# A minibinder against an N-acetyltransferase domain-containing protein

The target is an N-acetyltransferase domain-containing protein, or possibly one domain of it. Its binding site spans helix, strand and loop, and combines exposed hydrophobic side chains with a cluster of arginines. The structures and binding effects described here are all computed, and none has been measured.

Target sequence: MDPHHWPLYGLRLHTPRLELRLPDTARTDELAAVAAGRVHDPAEMPFSVPWTDVAPEERGRATFQHVLRTIAEWRPEDWVLSLAVLHEGTVIGRQDLCATDFAVTREAQTGSWLGIAHQGQGFGTEMRAAVAHLAFAGVGALSLTSAAFMENGRSLGVSRRLGYRPDGLKTVAVRGETRTLQRLRLDRAAWEERRTVPVEVRGLEPCREMFGAPAPAPERP

Starting binder, 67 residues: MDLEDMSFEELYELFMELYFNADDDDDDDIEDALFAFDYALSSGAFSSEEEAKRFLIEIIESFLSRS

Predicted complex (target, then binder):
């Protein structure tokens, strides 16, 4: 059911194997269950905010609340699109696209995770390609940013395949220790040259104002 | 450029430039290098910054191969 007052529920991204969508209540609870399971080796911390350092049930509840919060706090000047990633009807992870002052900056950021059982199958590349297409082709982004710790070769590999380039290092504190975060940037030209994943976007036009998006960007070959 | 004069951060940034610019022909080798470095970092295999720098220098030299 696509509510009239929240058309983002009608937005669908499709890749060859994946569907990405704003989850309804049942799908949000399913995503929370994935978050309560294993997302990474517990000896590692791939996230700059260590949200997995709490009990499984608490992770699930926080994930459920995060989805609701992103909906409740949405503004065209400051938004987080938190999408459930579905494979063959099953929620396998989460893919975010977010921006502050997108109408001015035309820049968005991504963050994502997959349940551990779903990693290593190319899904990370597919789901990030989906939101890159939404950003660049859909709402007229000029750049995307991402980041990964230097110890996170899997994430760096996905970014390399998508056409990202290094954008400097940042020192952060995680679990009381310093860590080095590799910042990454993908510009539109690199995305256009490197895009290989077909992406279908449905239901975007009713949502366009909600992103603070300018008039549709001109199509490029 | 004398790699031994570079800081760890400078060596890492150079490695990342090589990694993100690698040819298709080098994909498996550069991915293996990243995996080895990532594993050594996450497992605590380096006993000093100098050991980590030597590791990066060997990787970089292998990909800059010169006749």
């Amino acid at each position: 059911m696509d509510p009239h007052h929240w058309p983002l529920y009608g937005l669908r991204l499709h890749t060859p194997r994946l569907e990405l969508r704003l989850p309804d209540t049942a799908r949000t609870d399913e995503l929370a269950a994935v978050a309560a399971g294993r997302v990474h080796d517990p000896a590692e911390m791939p996230f700059s905010v260590p949200w997995t350092d709490v009990a499984p049930e608490e992770r699930g509840r926080a994930t459920f609340q995060h989805v609701l919060r992103t909906i409740a706090e949405w503004r065209p000047e400051d938004w987080v699109l938190s999408l459930a990633v579905l494979h063959e009807g099953t929620v396998i992870g989460r893919q975010d696209l977010c921006a502050t002052d997108f109408a001015v900056t035309r820049e968005a950021q991504t963050g994502s995770w997959l349940g551990i059982a779903h990693q290593g199958q190319g899904f990370g590349t597919e789901m990030r390609a989906a939101v890159a297409h939404l950003a660049f082709a859909g709402v007229g982004a000029l750049s995307l940013t991402s980041a990964a710790f230097m110890e996170n070769g899997r994430s760096l590999g996905v970014s390399r395949r998508l056409g990202y380039r290094p954008d400097g290092l940042k020192t952060v504190a995680v679990r009381g220790e310093t860590r080095t975060l590799q910042r990454l940037r993908l510009d539109r030209a690199a995305w256009e040259e490197r895009r290989t994943v077909p992406v279908e976007v449905r239901g975007l036009e009713p949502c366009r104002e909600m992103f603070g998006a300018p008039a549709p960007a001109p199509e490029r070959p | 450029m004398d790699l031994e004069d570079m800081s760890f951060e400078e060596l890492y940034e150079l490695f990342m430039e090589l990694y993100f610019n690698a040819d298709d022909d080098d994909d498996d080798d550069i991915e293996d290098a990243l995996f080895a470095f990532d594993y050594a970092l996450s497992s605590g295999a380096f006993s000093s910054e100098e050991e980590a720098k030597r590791f990066l220098i060997e990787i970089i030299e292998s990909f800059l191969s010169r006749s």

The binder's helix 1 lies across the target's M150 and L169 and reaches R160 and R165. Helix 2 runs from the target's R160 past L156 and G153 to E151 and M150. Each variant makes one substitution in the template, meaning the best design so far.

## The arginine cluster and the E151 loop

N21Q, in helix 1, leaves predicted affinity about the same. The asparagine hydrogen bonds to the target's R165, while the longer glutamine finds no lasting partner. That bond therefore seems to contribute little, and the starting design remains the template.

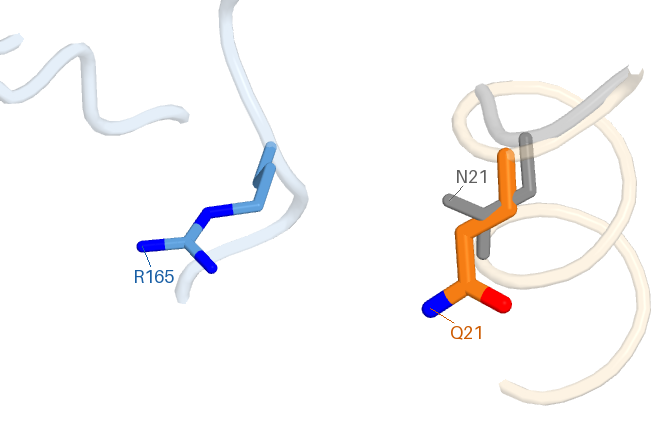
N21Q beside the target's R165, with the old side chain in gray, the new one in orange and the target in blue. In every panel, a dashed line is a polar contact in that particular model; some don't hold up in repeat predictions, and the text doesn't count them.

With D38S, in helix 2, predicted affinity is much higher, and this variant becomes the template. Both side chains rest against the target's E151, but serine does so without a negative charge, which probably relieves repulsion between neighboring carboxylates. The binder's S42 also comes to touch E151, and its F20 meets the target's R165.

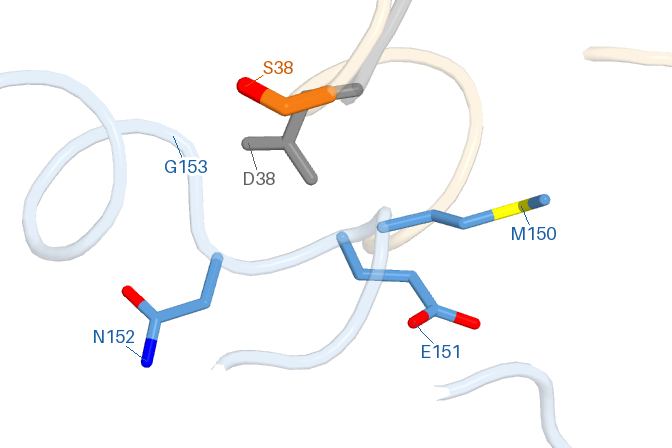
D38S with the target's M150, E151, N152 and G153.

D27V raises predicted affinity further and is carried forward with D38S. This helix 2 position trades a salt bridge to the target's R160 for packing against the same arginine. The binder's loop residue D24 now pairs with the target's R160 and R194, and its E17 with R165. Meanwhile, the binder's E31 releases R160, and its F20 leaves S159 and R165. The gain may come from the rearranged charge pairs as well as from the valine itself.

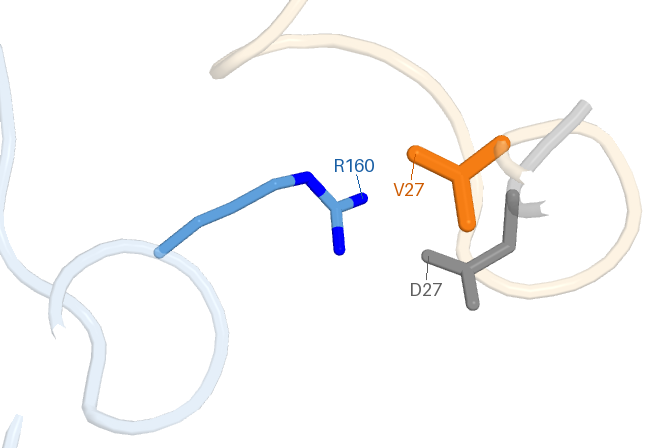
D27V next to the target's R160.

## The L169 strand and the G153–R161 helix

Predicted affinity is essentially unchanged by E9K, in helix 1, so the template keeps E9. Lysine lies against the target's L169 as glutamate does and adds a hydrogen bond to T171. Neither the reversed charge nor the new bond appears to matter much.

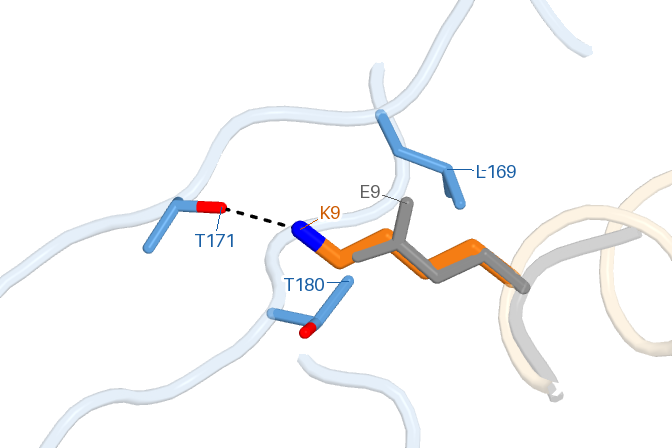
E9K with the target's L169, T171 and T180.

E31L gives much lower predicted affinity and is not kept. In the template, this helix 2 glutamate forms a salt bridge with the target's R161, whereas leucine makes no consistent contact. The binder's E17 and N21 also lose their bonds to the target's R165, although F20 regains S159. The missing charge pair is a likely cause, perhaps compounded by the losses in helix 1.

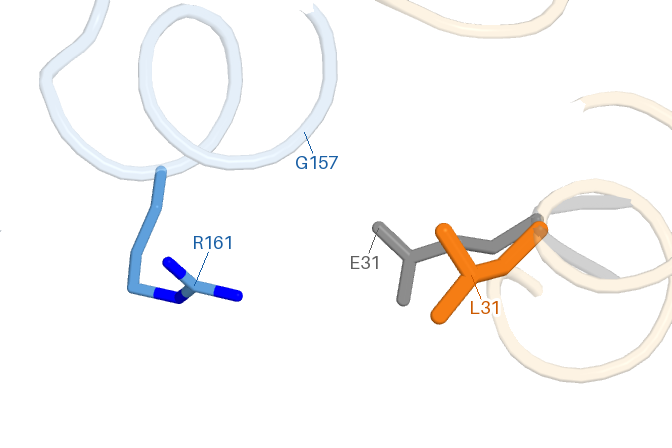
E31L with the target's G157 and R161.

Predicted affinity is lower with L34I, and leucine stays. From the middle of helix 2, L34 covers the target's G153 and L156, while isoleucine only grazes G153. Branching closer to the backbone probably fits this surface less well, despite the equal size. Elsewhere, the binder's S42 loses the target's E44, and its F20 gains S159.

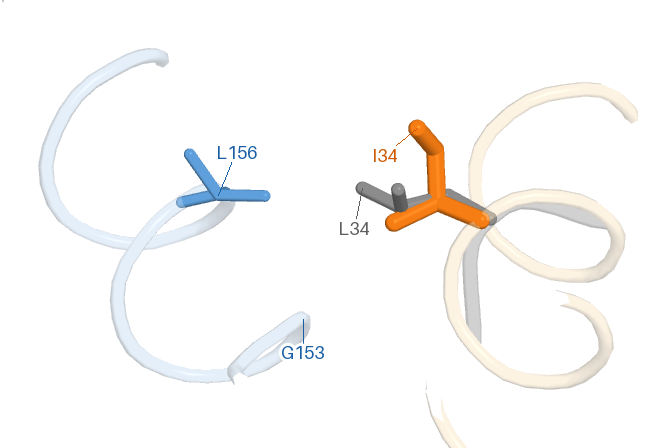
L34I with the target's G153 and L156.

## The rim at E44

S43H makes no appreciable difference to predicted affinity and is not adopted. The helix 2 serine has no stable contact with the target, whereas histidine reaches its E44. The binder's F20 also picks up S159. Extra contact at this edge seems to be worth little.

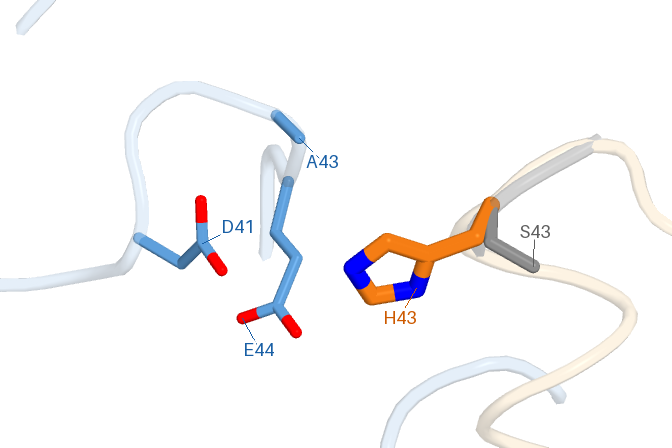
S43H with the target's D41, A43 and E44.

One position earlier, S42P lowers predicted affinity, so the template is unchanged. Serine touches the target's E44 and E151, and proline keeps only E151, while the binder's F20 again gains S159. Proline lacks the backbone NH used in helical hydrogen bonding, so strain in helix 2 may add to the cost of the lost contact.

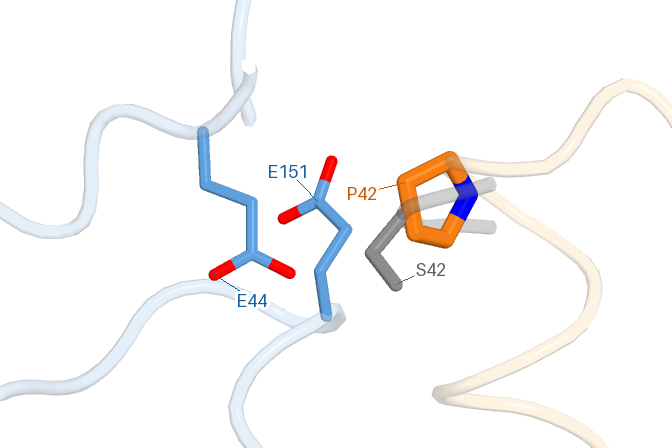
S42P with the target's E44 and E151.

## The M150–L169 patch and the adjoining helix

Y12F has about the same predicted affinity as the template, which retains tyrosine. Either ring extends from helix 1 to the target's M150, L169 and Q182, and the variant adds a contact between the binder's F20 and the target's R165. The hydroxyl appears dispensable, with the ring supplying the packing.

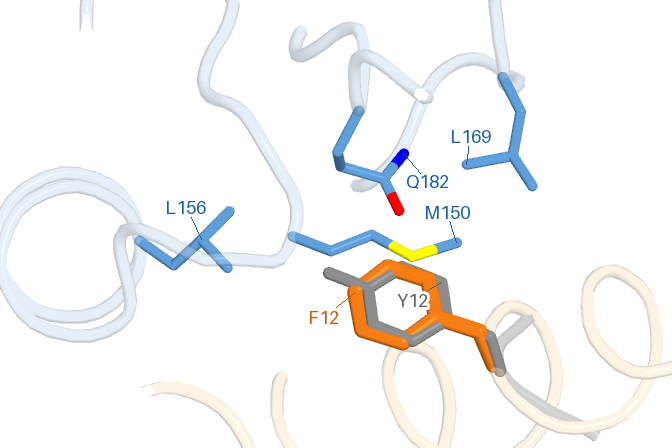
Y12F with the target's M150, L156, L169 and Q182.

Predicted affinity also holds level with E9V, which is not carried forward. The short valine only brushes the target's L169, and the binder's Y12 loses Q182, while its F20 gains a backbone hydrogen bond to R165. Close packing from position 9 thus seems unnecessary.

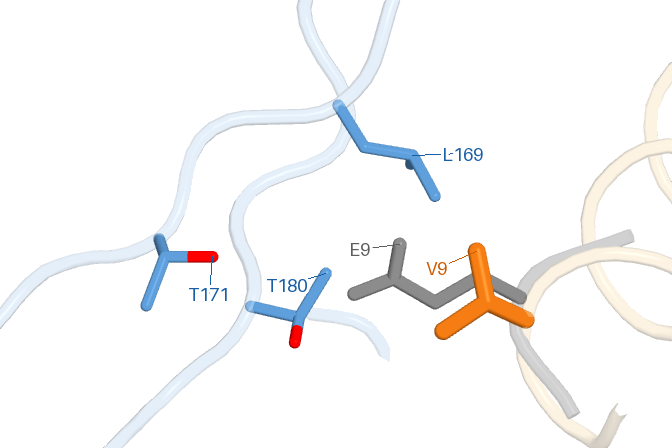
E9V with the target's L169, T171 and T180.

For E31Y, predicted affinity is far lower, and E31 is retained. Tyrosine gives up the salt bridge to the target's R161 and merely skims G153, R154 and G157. The binder's L34 and F35 lose their contact with G153, and S38 loses the hydrogen bond it makes to that glycine's backbone in the template. The bulky ring may displace helix 2, but the similar result with leucine points to the lost charge pair as the shared cause.

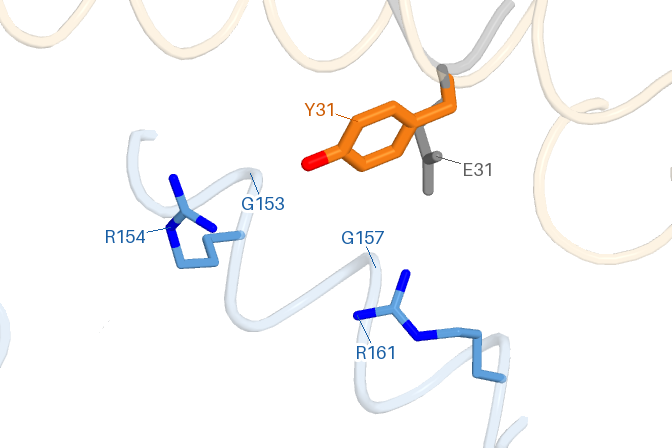
E31Y with the target's G153, R154, G157 and R161.

F8W, early in helix 1, results in lower predicted affinity and is dropped. Both rings sit against the target's M150. Elsewhere, the binder's F20 gains S159 and its S42 loses E44. These contacts do not clearly explain the decline, though the larger indole may fit less comfortably.

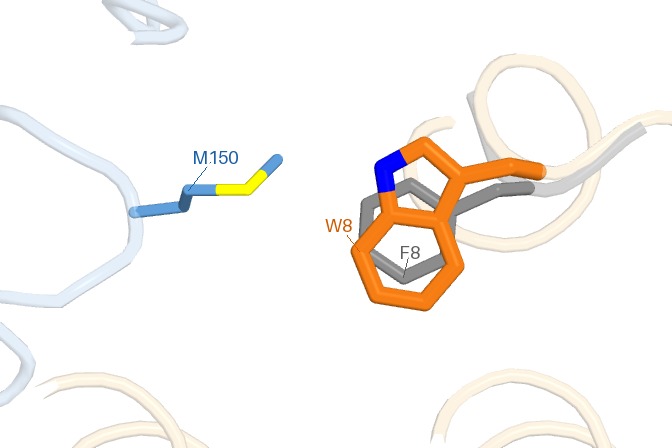
F8W beside the target's M150.

E9D scarcely moves predicted affinity, and the template stands. The shorter aspartate still reaches the target's L169, although the binder's E17 loses its salt bridge to R165. Taken with lysine and valine, this suggests that position 9 tolerates changes in both length and charge.

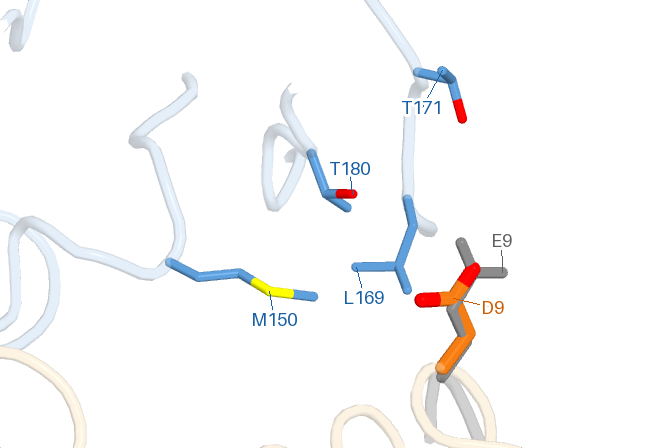
E9D with the target's M150, L169, T171 and T180.

## Around R160, R165 and G153

Under V27P, predicted affinity falls, so valine remains. Valine leans on the target's R160, while proline has no persistent contact. The binder's E31 switches from R161 to R160, its S38 loses the hydrogen bond to the G153 backbone, and its F20 gains S159. Changes this far along helix 2 suggest that proline alters how the whole helix sits.

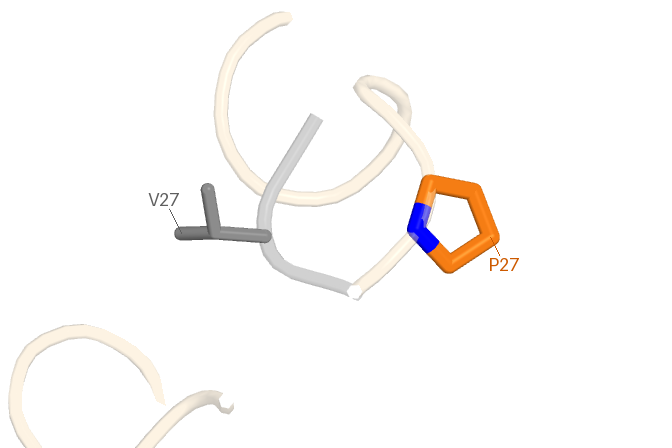
V27P, with the old binder laid onto the new pose and no target residue close enough to draw.

N21L yields a predicted affinity similar to the template's and is not taken up. Nonpolar contact with the target's R165 replaces the hydrogen bond to it, while the binder's F20 gains S159 and its S42 loses E44. As with glutamine, the asparagine's bond appears expendable.

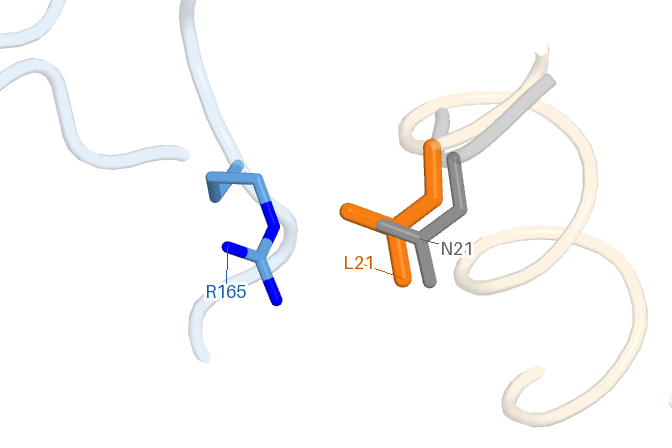
N21L beside the target's R165.

In the loop between the helices, A22Y leaves predicted affinity about where it is, and alanine stays. Residue 22 hydrogen bonds to the target's R160 through its own backbone in either case, which probably explains why the side chain matters so little. The binder's F20 adds a contact with S159.

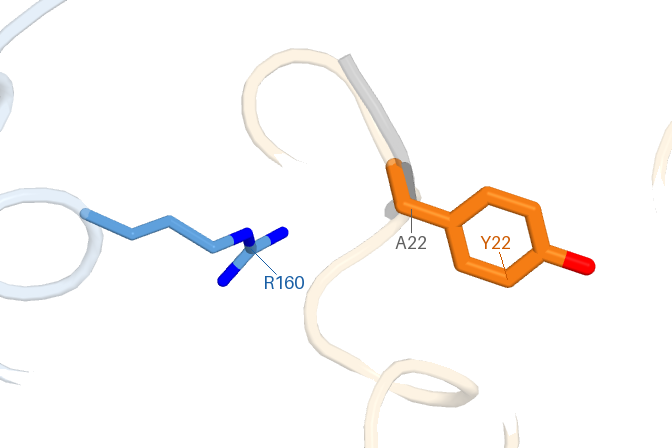
A22Y next to the target's R160.

F35L brings no real change in predicted affinity, so the template keeps phenylalanine. The helix 2 ring lies over the target's G153, and leucine touches both G153 and R154, while the binder's F20 gains R165. A smaller hydrophobic side chain apparently covers this spot equally well.

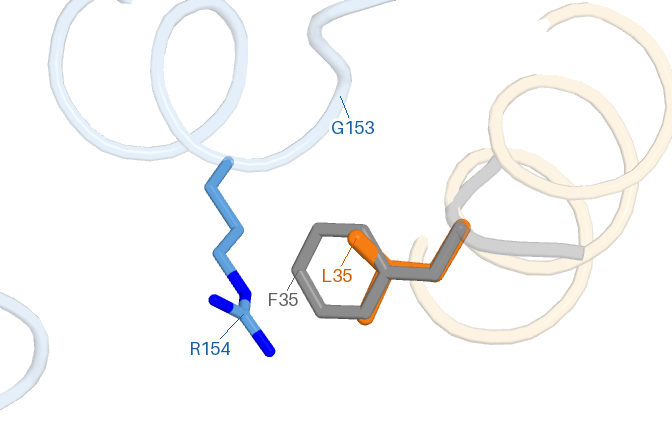
F35L with the target's G153 and R154.

## The whole interface

The best design is D27V/D38S, with much higher predicted affinity than the starting binder and a confidently modelled interface.

Final sequence: MDLEDMSFEELYELFMELYFNADDDDVDDIEDALFAFSYALSSGAFSSEEEAKRFLIEIIESFLSRS

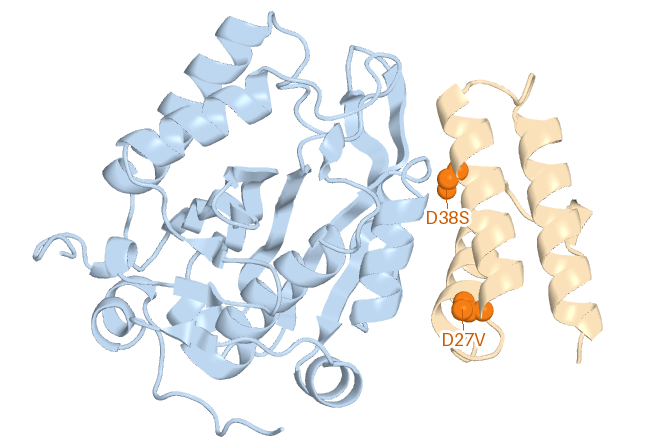
The final complex, with the target in pale blue, the binder in pale orange and the side chains changed by D27V/D38S as orange spheres.

The predictions favor a binder that covers the target's hydrophobic surface and places acidic groups selectively. On helix 1, F8 and Y12 cover the target's M150, with Y12 extending to L169 and Q182. The binder's Y19 and F20 lie against R160, and F20 also meets Y164, P166 and L184, though neither position is tested by substitution. Phenylalanine is preferred to tryptophan at position 8 and serves as well as tyrosine at 12.

On helix 2, the favored residues are valine at 27 against the target's R160, glutamate at 31 to pair with R161, and leucine at 34 over G153 and L156. Position 38 favors the small, neutral serine, which in the final design sits beside the target's E151 and hydrogen bonds to the backbone of M150 and G153. The binder's loop supplies another acid, D24, for the target's R160 and R194.

The predictions argue most strongly against aspartate at binder position 38 and against replacing E31 with a hydrophobic or aromatic residue. They also disfavor isoleucine at 34 and proline at 27 or 42. Binder positions 9, 21, 22, 35 and 43 accept the substitutions tried, but added contacts there bring no clear gain in predicted affinity.